The target was the RanBD1 domain of the human E3 SUMO-protein ligase RanBP2.

Target sequence: HFEPVVPLPDKIEVKTGEEDEEEFFCNRAKLFRFDVESKEWKERGIGNVKILRHKTSGKIRLLMRREQVLKICANHYISPDMKLTPNAGSDRSFVWHALDYADELPKPEQLAIRFKTPEEAALFKCKFEEAQSILKA

Starting minibinder sequence: SVENASYEEVLRMFANARSPEDYKRAMQAIVKMYERASGTPEGQEGLRRFLNGLPPIDEERRRRQQ

Backbone model:
Amino acid sequence: HFEPVVPLPDKIEVKTGEEDEEEFFCNRAKLFRFDVESKEWKERGIGNVKILRHKTSGKIRLLMRREQVLKICANHYISPDMKLTPNAGSDRSFVWHALDYADELPKPEQLAIRFKTPEEAALFKCKFEEAQSILKA
Amino acid sequence: SVENASYEEVLRMFANARSPEDYKRAMQAIVKMYERASGTPEGQEGLRRFLNGLPPIDEERRRRQQ
């Protein structure tokens, strides 16, 4: 038997609010938001977009954080009424509408998302629509 | 009305929604609010250019407004 010379430091746990959710999808993407005042599309963030199902309530949300500072840039429930519309001329981009809570208050938003590859975009669409199907059942 | 709902009217529609049909109408109000602003040919071309890294339409307009 030997004794430790220096006690190990306690691990710092960071709570993200995702601990009670199951991950349906996670991949890196770029998020855009339409700014009604300027009538321009603006970059909102780059990072992992996730589709998360709450283990108890069964609610499903889209959550995205900017990868550098982890600030939330998209946060809204998925509902059967939403529609992902492919962007014309792109096989890796979608546009949709949501009541978003990224800024902690509800904001009606028009969002666009772009993936690196068409395969990643197709999986995102598949999982988004799977979430909608689960919510209809 | 869903056709011309303002930001505040949309929020009230969601706050008052009780049925799936209420939520559908509230979601449609968001869609129509943005169709007026971004659903034009110019708005759609702006998105296409932005997503593909092209210059904004406004630079071309500035050149024409001499």

All structures and effects on binding described here were computed, and none was measured by experiment.

The first variant carried Ile30→Asn in helix 2 of the binder, where the isoleucine lay against target His97, Leu99 and Pro108. Introduced into this binder, the replacement was a predicted improvement for binding, and the variant became the template, the design on which further replacements were made. Of those partners, Asn30 kept only Pro108, but binder Tyr7, Phe14 and Met27 picked up target Val36, Pro108 and His97, respectively. Removing the β-branched isoleucine may have let the surrounding side chains settle against the target.

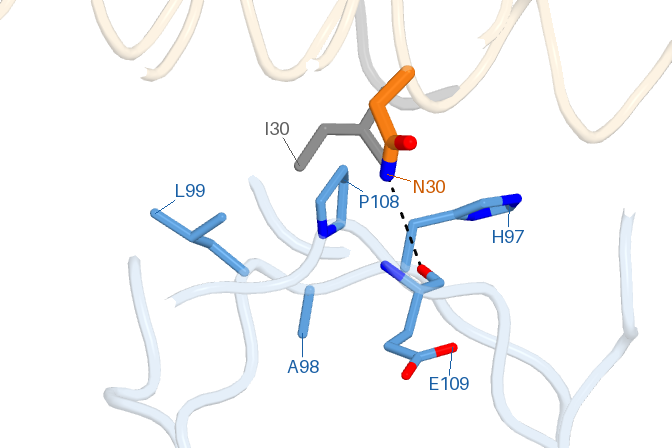
Ile30→Asn is shown with the old side chain in gray, the new one in orange, and target residues including His97, Leu99 and Pro108 in blue. Here and below, any dashes link polar atoms that lie close in one sampled model; only those that persist from model to model count as bonds in the text.

In helix 1, Phe14→Leu replaced a ring that rested on target Leu99 and Pro108. The sequence containing it was predicted to bind about as tightly as the template, so Phe14 stayed. Leucine reached the same two residues, suggesting that this hydrophobic patch did not require an aromatic partner. Elsewhere, binder Lys24 gained a salt bridge to target Asp81, while binder Met27 left target His97.

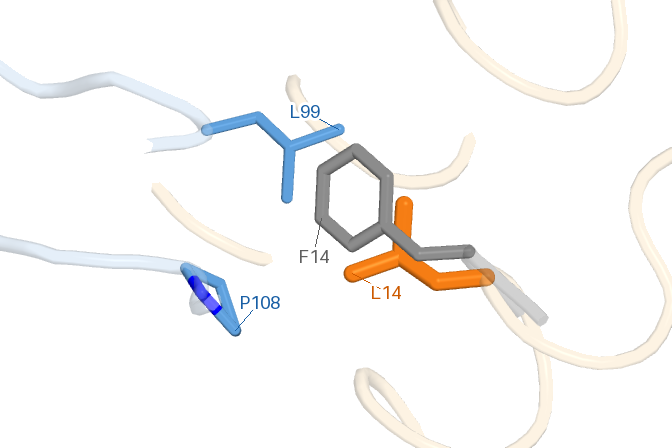
Phe14→Leu is shown beside target Leu99 and Pro108.

Gly46→Ser added a side chain in helix 3, where the glycine had only grazed target Trp41. The computed outcome for engagement of the target was an improvement, and Ser46 joined Asn30 in the template. The serine touched target Glu40 and hydrogen-bonded to the backbone of Trp41. A small polar residue probably suited this spot because it could satisfy an exposed backbone group on the target strand.

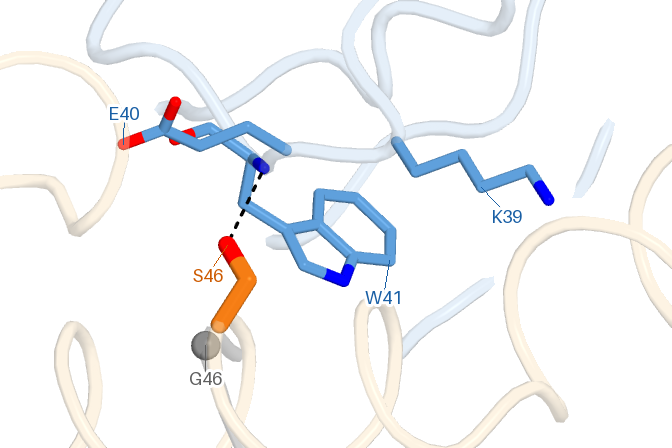
Gly46→Ser is shown with target Lys39, Glu40 and Trp41.

Ala37→Glu put a charge in helix 2, at an alanine that contacted target Phe34. The replacement was neutral for modelled binding and was not kept. The glutamate held on to Phe34 and formed a salt bridge with target Lys39. Surface ion pairs often barely repay the cost of shedding water and ordering two flexible side chains, which may have been the case here.

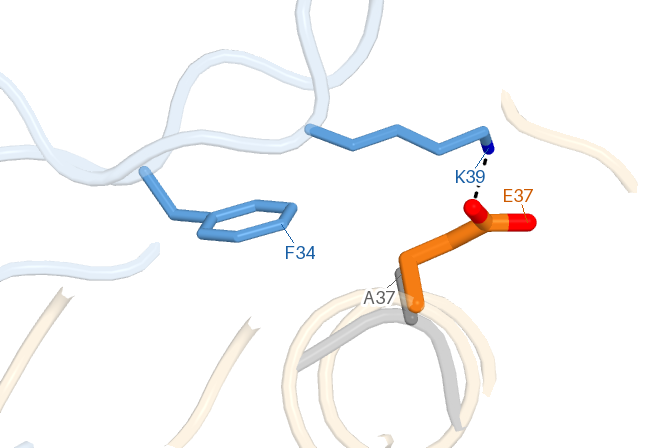
Ala37→Glu is shown next to target Phe34 and Lys39.

Asn30→Met exchanged the binder asparagine beside target Pro108 for a longer, nonpolar residue. This sequence was expected to bind with essentially unchanged tightness, and the template kept Asn30. Methionine added target His97 and Ala98 to the Pro108 contact, but binder Met27 lost target Ala98 and Leu99. The two methionines, a helical turn apart, seemed to compete for one surface.

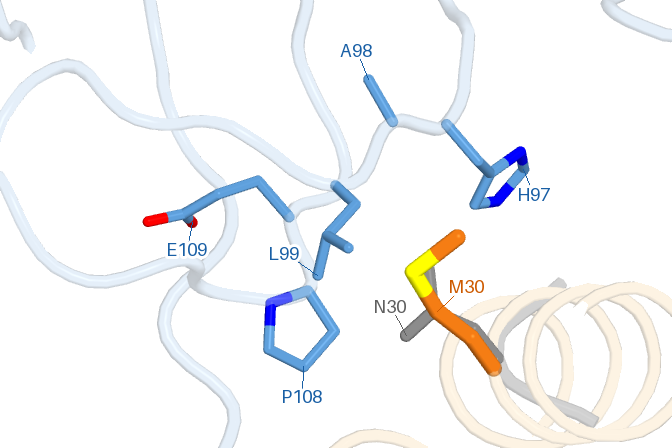
Asn30→Met is shown among target His97, Ala98, Leu99, Pro108 and Glu109.

Phe50→Ala removed a helix 3 ring that lay against target Phe32, Trp41 and Ala112. The predicted outcome for engagement was a slight improvement, and Ala50 was carried forward with Asn30 and Ser46. Alanine touched only Phe32, while neighbouring binder Leu51 came to rest on target Arg114. The ring may have been a little crowded despite its contacts, although so small a gain supported no firm explanation.

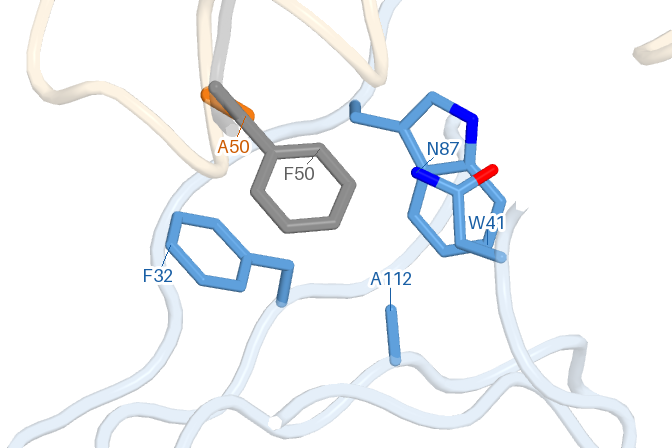
Phe50→Ala is shown with target Phe32, Trp41, Asn87 and Ala112.

On this template, Asn30→Leu replaced the amide next to target Pro108 with a hydrocarbon of similar shape. It made little difference to computed binding, and Asn30 remained. Leucine contacted target His97 as well as Pro108, while binder Tyr23 and Met27 lost target Leu99 and Ala98, respectively. As with methionine, extra contact here appeared to be offset nearby.

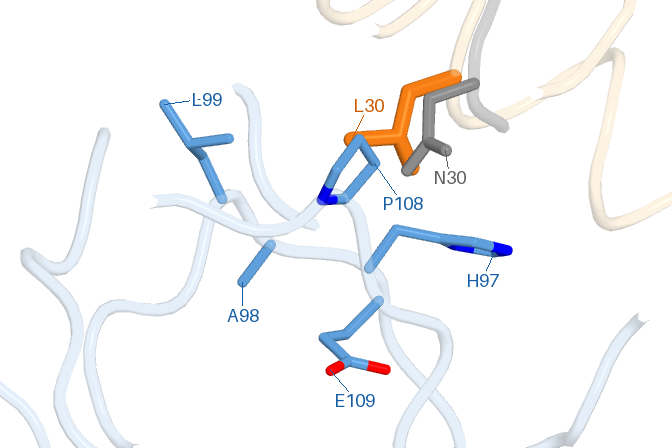
Asn30→Leu is shown with target residues including His97, Leu99 and Pro108.

Leu51→Tyr altered a helix 3 residue that sat among target Phe32, Asn87, Ser93 and Arg114, with its backbone hydrogen-bonded to Arg114. The variant was modelled as binding about as tightly as the template and was set aside. Tyrosine preserved all of this, reached target Ala112 and hydrogen-bonded to Asn87. The site apparently had room for a ring, though the new bond may merely have replaced one to water.

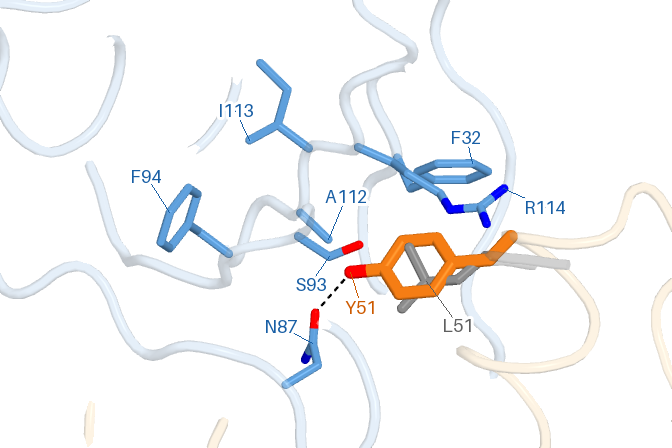
Leu51→Tyr is shown with target residues including Phe32, Asn87, Ser93, Ala112 and Arg114.

Asn30→Ala cut the binder side chain facing target Pro108 back to a methyl group. The outcome for predicted engagement was no real change, so the template stood. Alanine still touched Pro108. Since alanine, leucine and methionine each matched asparagine, the earlier gain probably owed more to losing isoleucine, whose β-branch is awkward in a helix, than to acquiring an amide.

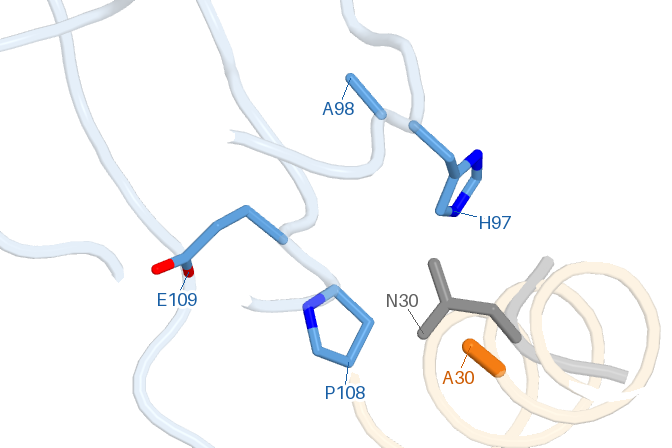
Asn30→Ala is shown beside target His97, Ala98, Pro108 and Glu109.

Tyr34→Phe took the hydroxyl from a helix 2 tyrosine that contacted target Phe34, Val36, His97, Glu109 and Gln110 and hydrogen-bonded to the backbone of target Pro108. In this binder the replacement was a predicted setback, and Tyr34 was retained. The new ring had the same neighbours but could not bond to Pro108. Binder Tyr7 bonded to that backbone instead, apparently without making up the loss, which suggested that the bond was most useful coming from the well-packed ring at position 34.

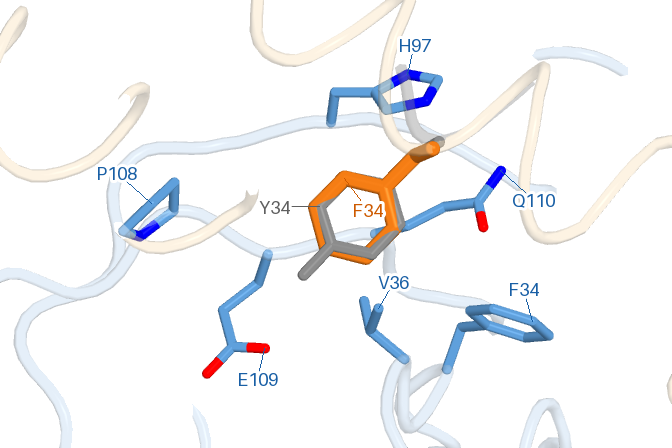
Binder Tyr34→Phe is shown amid target Phe34, Val36, His97, Pro108, Glu109 and Gln110.

Leu11→Phe enlarged a helix 1 residue that leaned on target Pro108. The resulting sequence was computed to bind with much the same tightness and was not adopted. Phenylalanine likewise touched only Pro108, while other contacts shifted in both directions. Leucine presumably already covered what could be reached from this position.

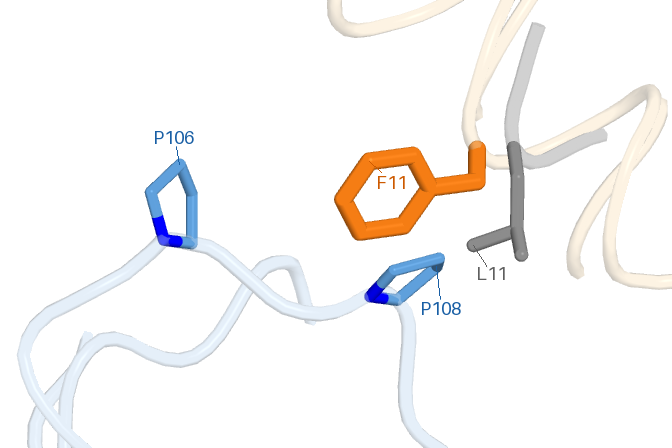
Leu11→Phe is shown near target Pro106 and Pro108.

Ser38→Phe replaced a helix 2 serine that sat against target Phe34 and hydrogen-bonded to target Gln110. The modelled outcome for engagement was a large loss, and the serine stayed. The ring touched both residues but lacked the hydrogen bond, and the bonds from binder Tyr34 and Ser46 to the target backbone also disappeared. Its bulk most likely pushed the binder out of its close fit.

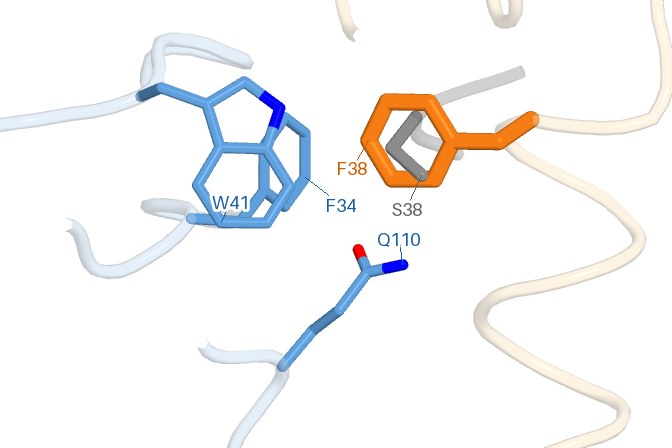
Binder Ser38→Phe is shown with target Phe34, Trp41 and Gln110.

Ser38→Ala removed just the hydroxyl from the same serine, the partner of target Phe34 and Gln110. This was a neutral change for predicted binding, leaving the template as it was. Alanine stayed against Phe34 and gave up the bond to Gln110. That bond therefore seemed dispensable, pointing to size as the trouble with phenylalanine.

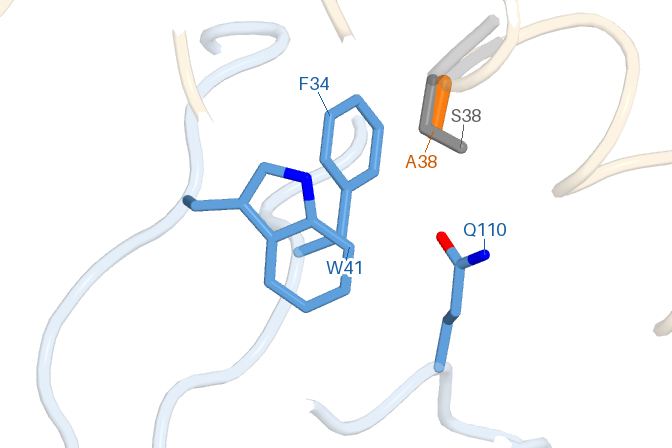
Binder Ser38→Ala is shown beside target Phe34, Trp41 and Gln110.

Tyr34→Trp put a larger ring in place of the binder tyrosine, which lay among target Phe34, Val36, His97, Glu109 and Gln110 and bonded to the Pro108 backbone. The sequence containing it was predicted to bind more loosely and was dropped. Tryptophan contacted all these residues, yet made no hydrogen bond to Pro108. Its indole nitrogen was probably badly placed to stand in for the hydroxyl.

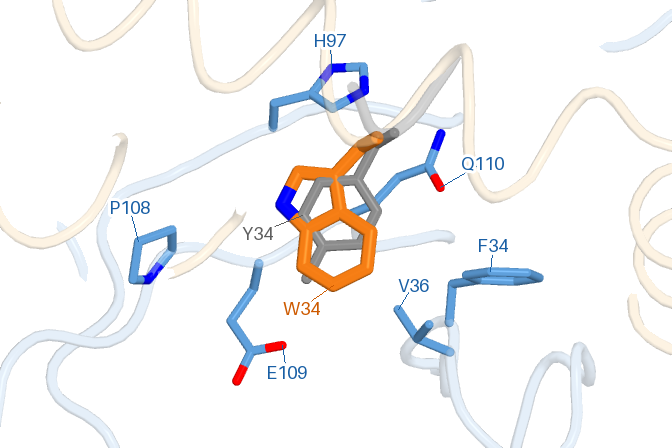
Binder Tyr34→Trp is shown with target residues including Phe34, His97, Pro108 and Gln110.

Tyr34→Ala removed the whole phenol that spanned this site, from target Phe34 and Val36 to His97 and the Pro108 backbone. The computed outcome was a loss of engagement, and the template kept its tyrosine. Alanine touched only target Gln110, to which its backbone hydrogen-bonded. New polar contacts elsewhere, including a salt bridge from binder Arg62 to target Glu40, apparently could not replace the ring and its hydroxyl.

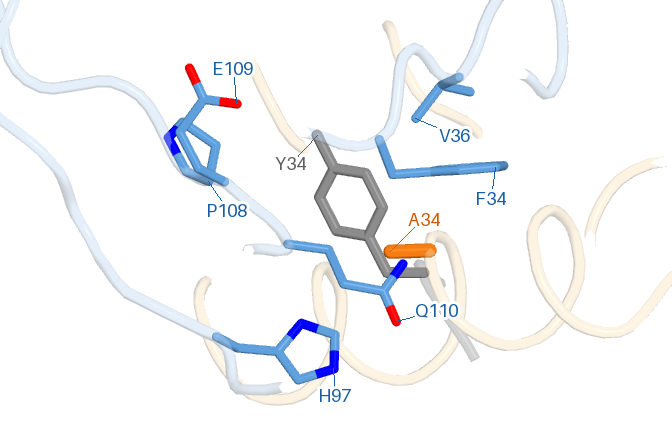
Binder Tyr34→Ala is shown among target Phe34, Val36, His97, Pro108, Glu109 and Gln110.

Phe14→Met swapped the helix 1 ring on target Leu99 and Pro108 for an unbranched chain. It was a setback for modelled binding and was not carried forward. Methionine touched both residues, and only a contact between binder Asp58 and target Glu40 was lost, so the contacts did not readily explain the result. Given that leucine was tolerated, methionine's greater flexibility was one possible cause.

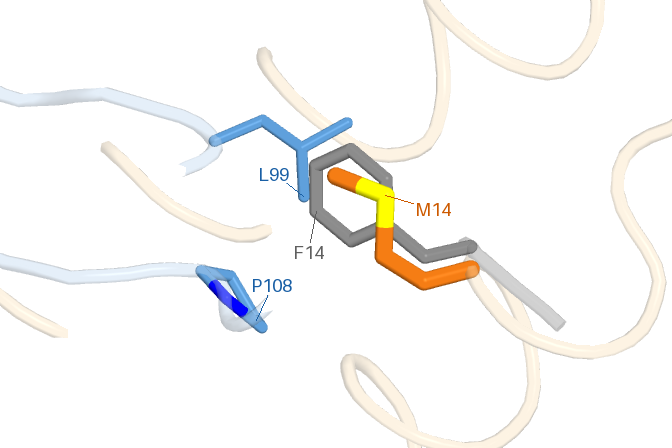
Phe14→Met is shown against target Leu99 and Pro108.

Ser38→Val introduced a β-branched residue where the binder serine met target Phe34 and Gln110. This sequence was expected to bind far more loosely, and Ser38 was kept. Valine touched only Phe34, and binder Leu51 lost both its packing and its backbone bond with target Arg114. Because alanine had done without the Gln110 bond, the likelier cause was that even modest branched bulk disturbed the seating of the helices.

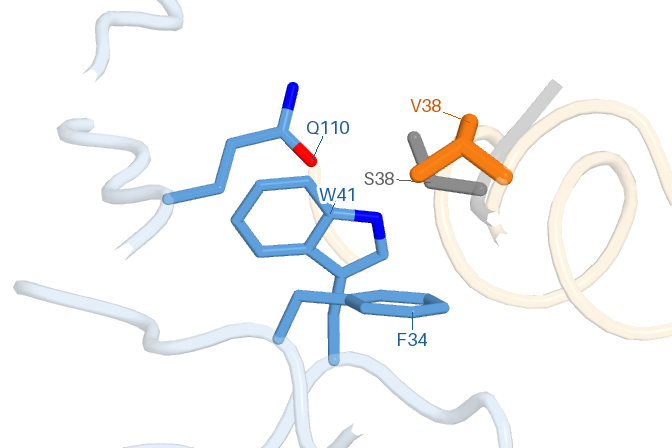
Binder Ser38→Val is shown next to target Phe34, Trp41 and Gln110.

The best design of the series combined Ile30→Asn, Gly46→Ser and Phe50→Ala. Its predicted binding was far better than that of the starting sequence, and its interface was modelled with confidence.

Final sequence: SVENASYEEVLRMFANARSPEDYKRAMQANVKMYERASGTPEGQESLRRALNGLPPIDEERRRRQQ

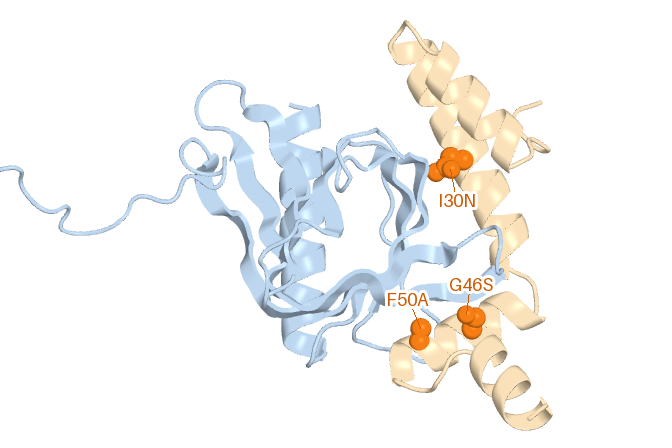
The final complex is shown with the target in pale blue, the binder in pale orange, and the side chains that differ from the start as orange spheres.

Taken together, the predictions favored a binder anchored by helix 2, with tyrosine at position 34 to pack among target Phe34, Val36 and His97 and bond to the Pro108 backbone. Phenylalanine, tryptophan and alanine all fell short there. Binder position 38 needed to be small, either serine or alanine, and valine and phenylalanine there were the replacements most to be avoided. Position 30 accepted asparagine, alanine, leucine or methionine, whereas isoleucine was disfavored.

In helix 3, the models preferred serine to glycine at 46, within bonding reach of the target Trp41 backbone, and slightly preferred alanine to phenylalanine at 50. Leucine or tyrosine served at 51, beside target Phe32 and Arg114. In helix 1, they favored covering the target's Leu99 and Pro108 patch with phenylalanine or leucine at 11 and 14, and avoiding methionine at 14. An added salt bridge from position 37 or hydrogen bond from position 51 brought no predicted benefit, so a close, uncrowded fit with bonds to the target backbone appeared to matter more than extra contacts.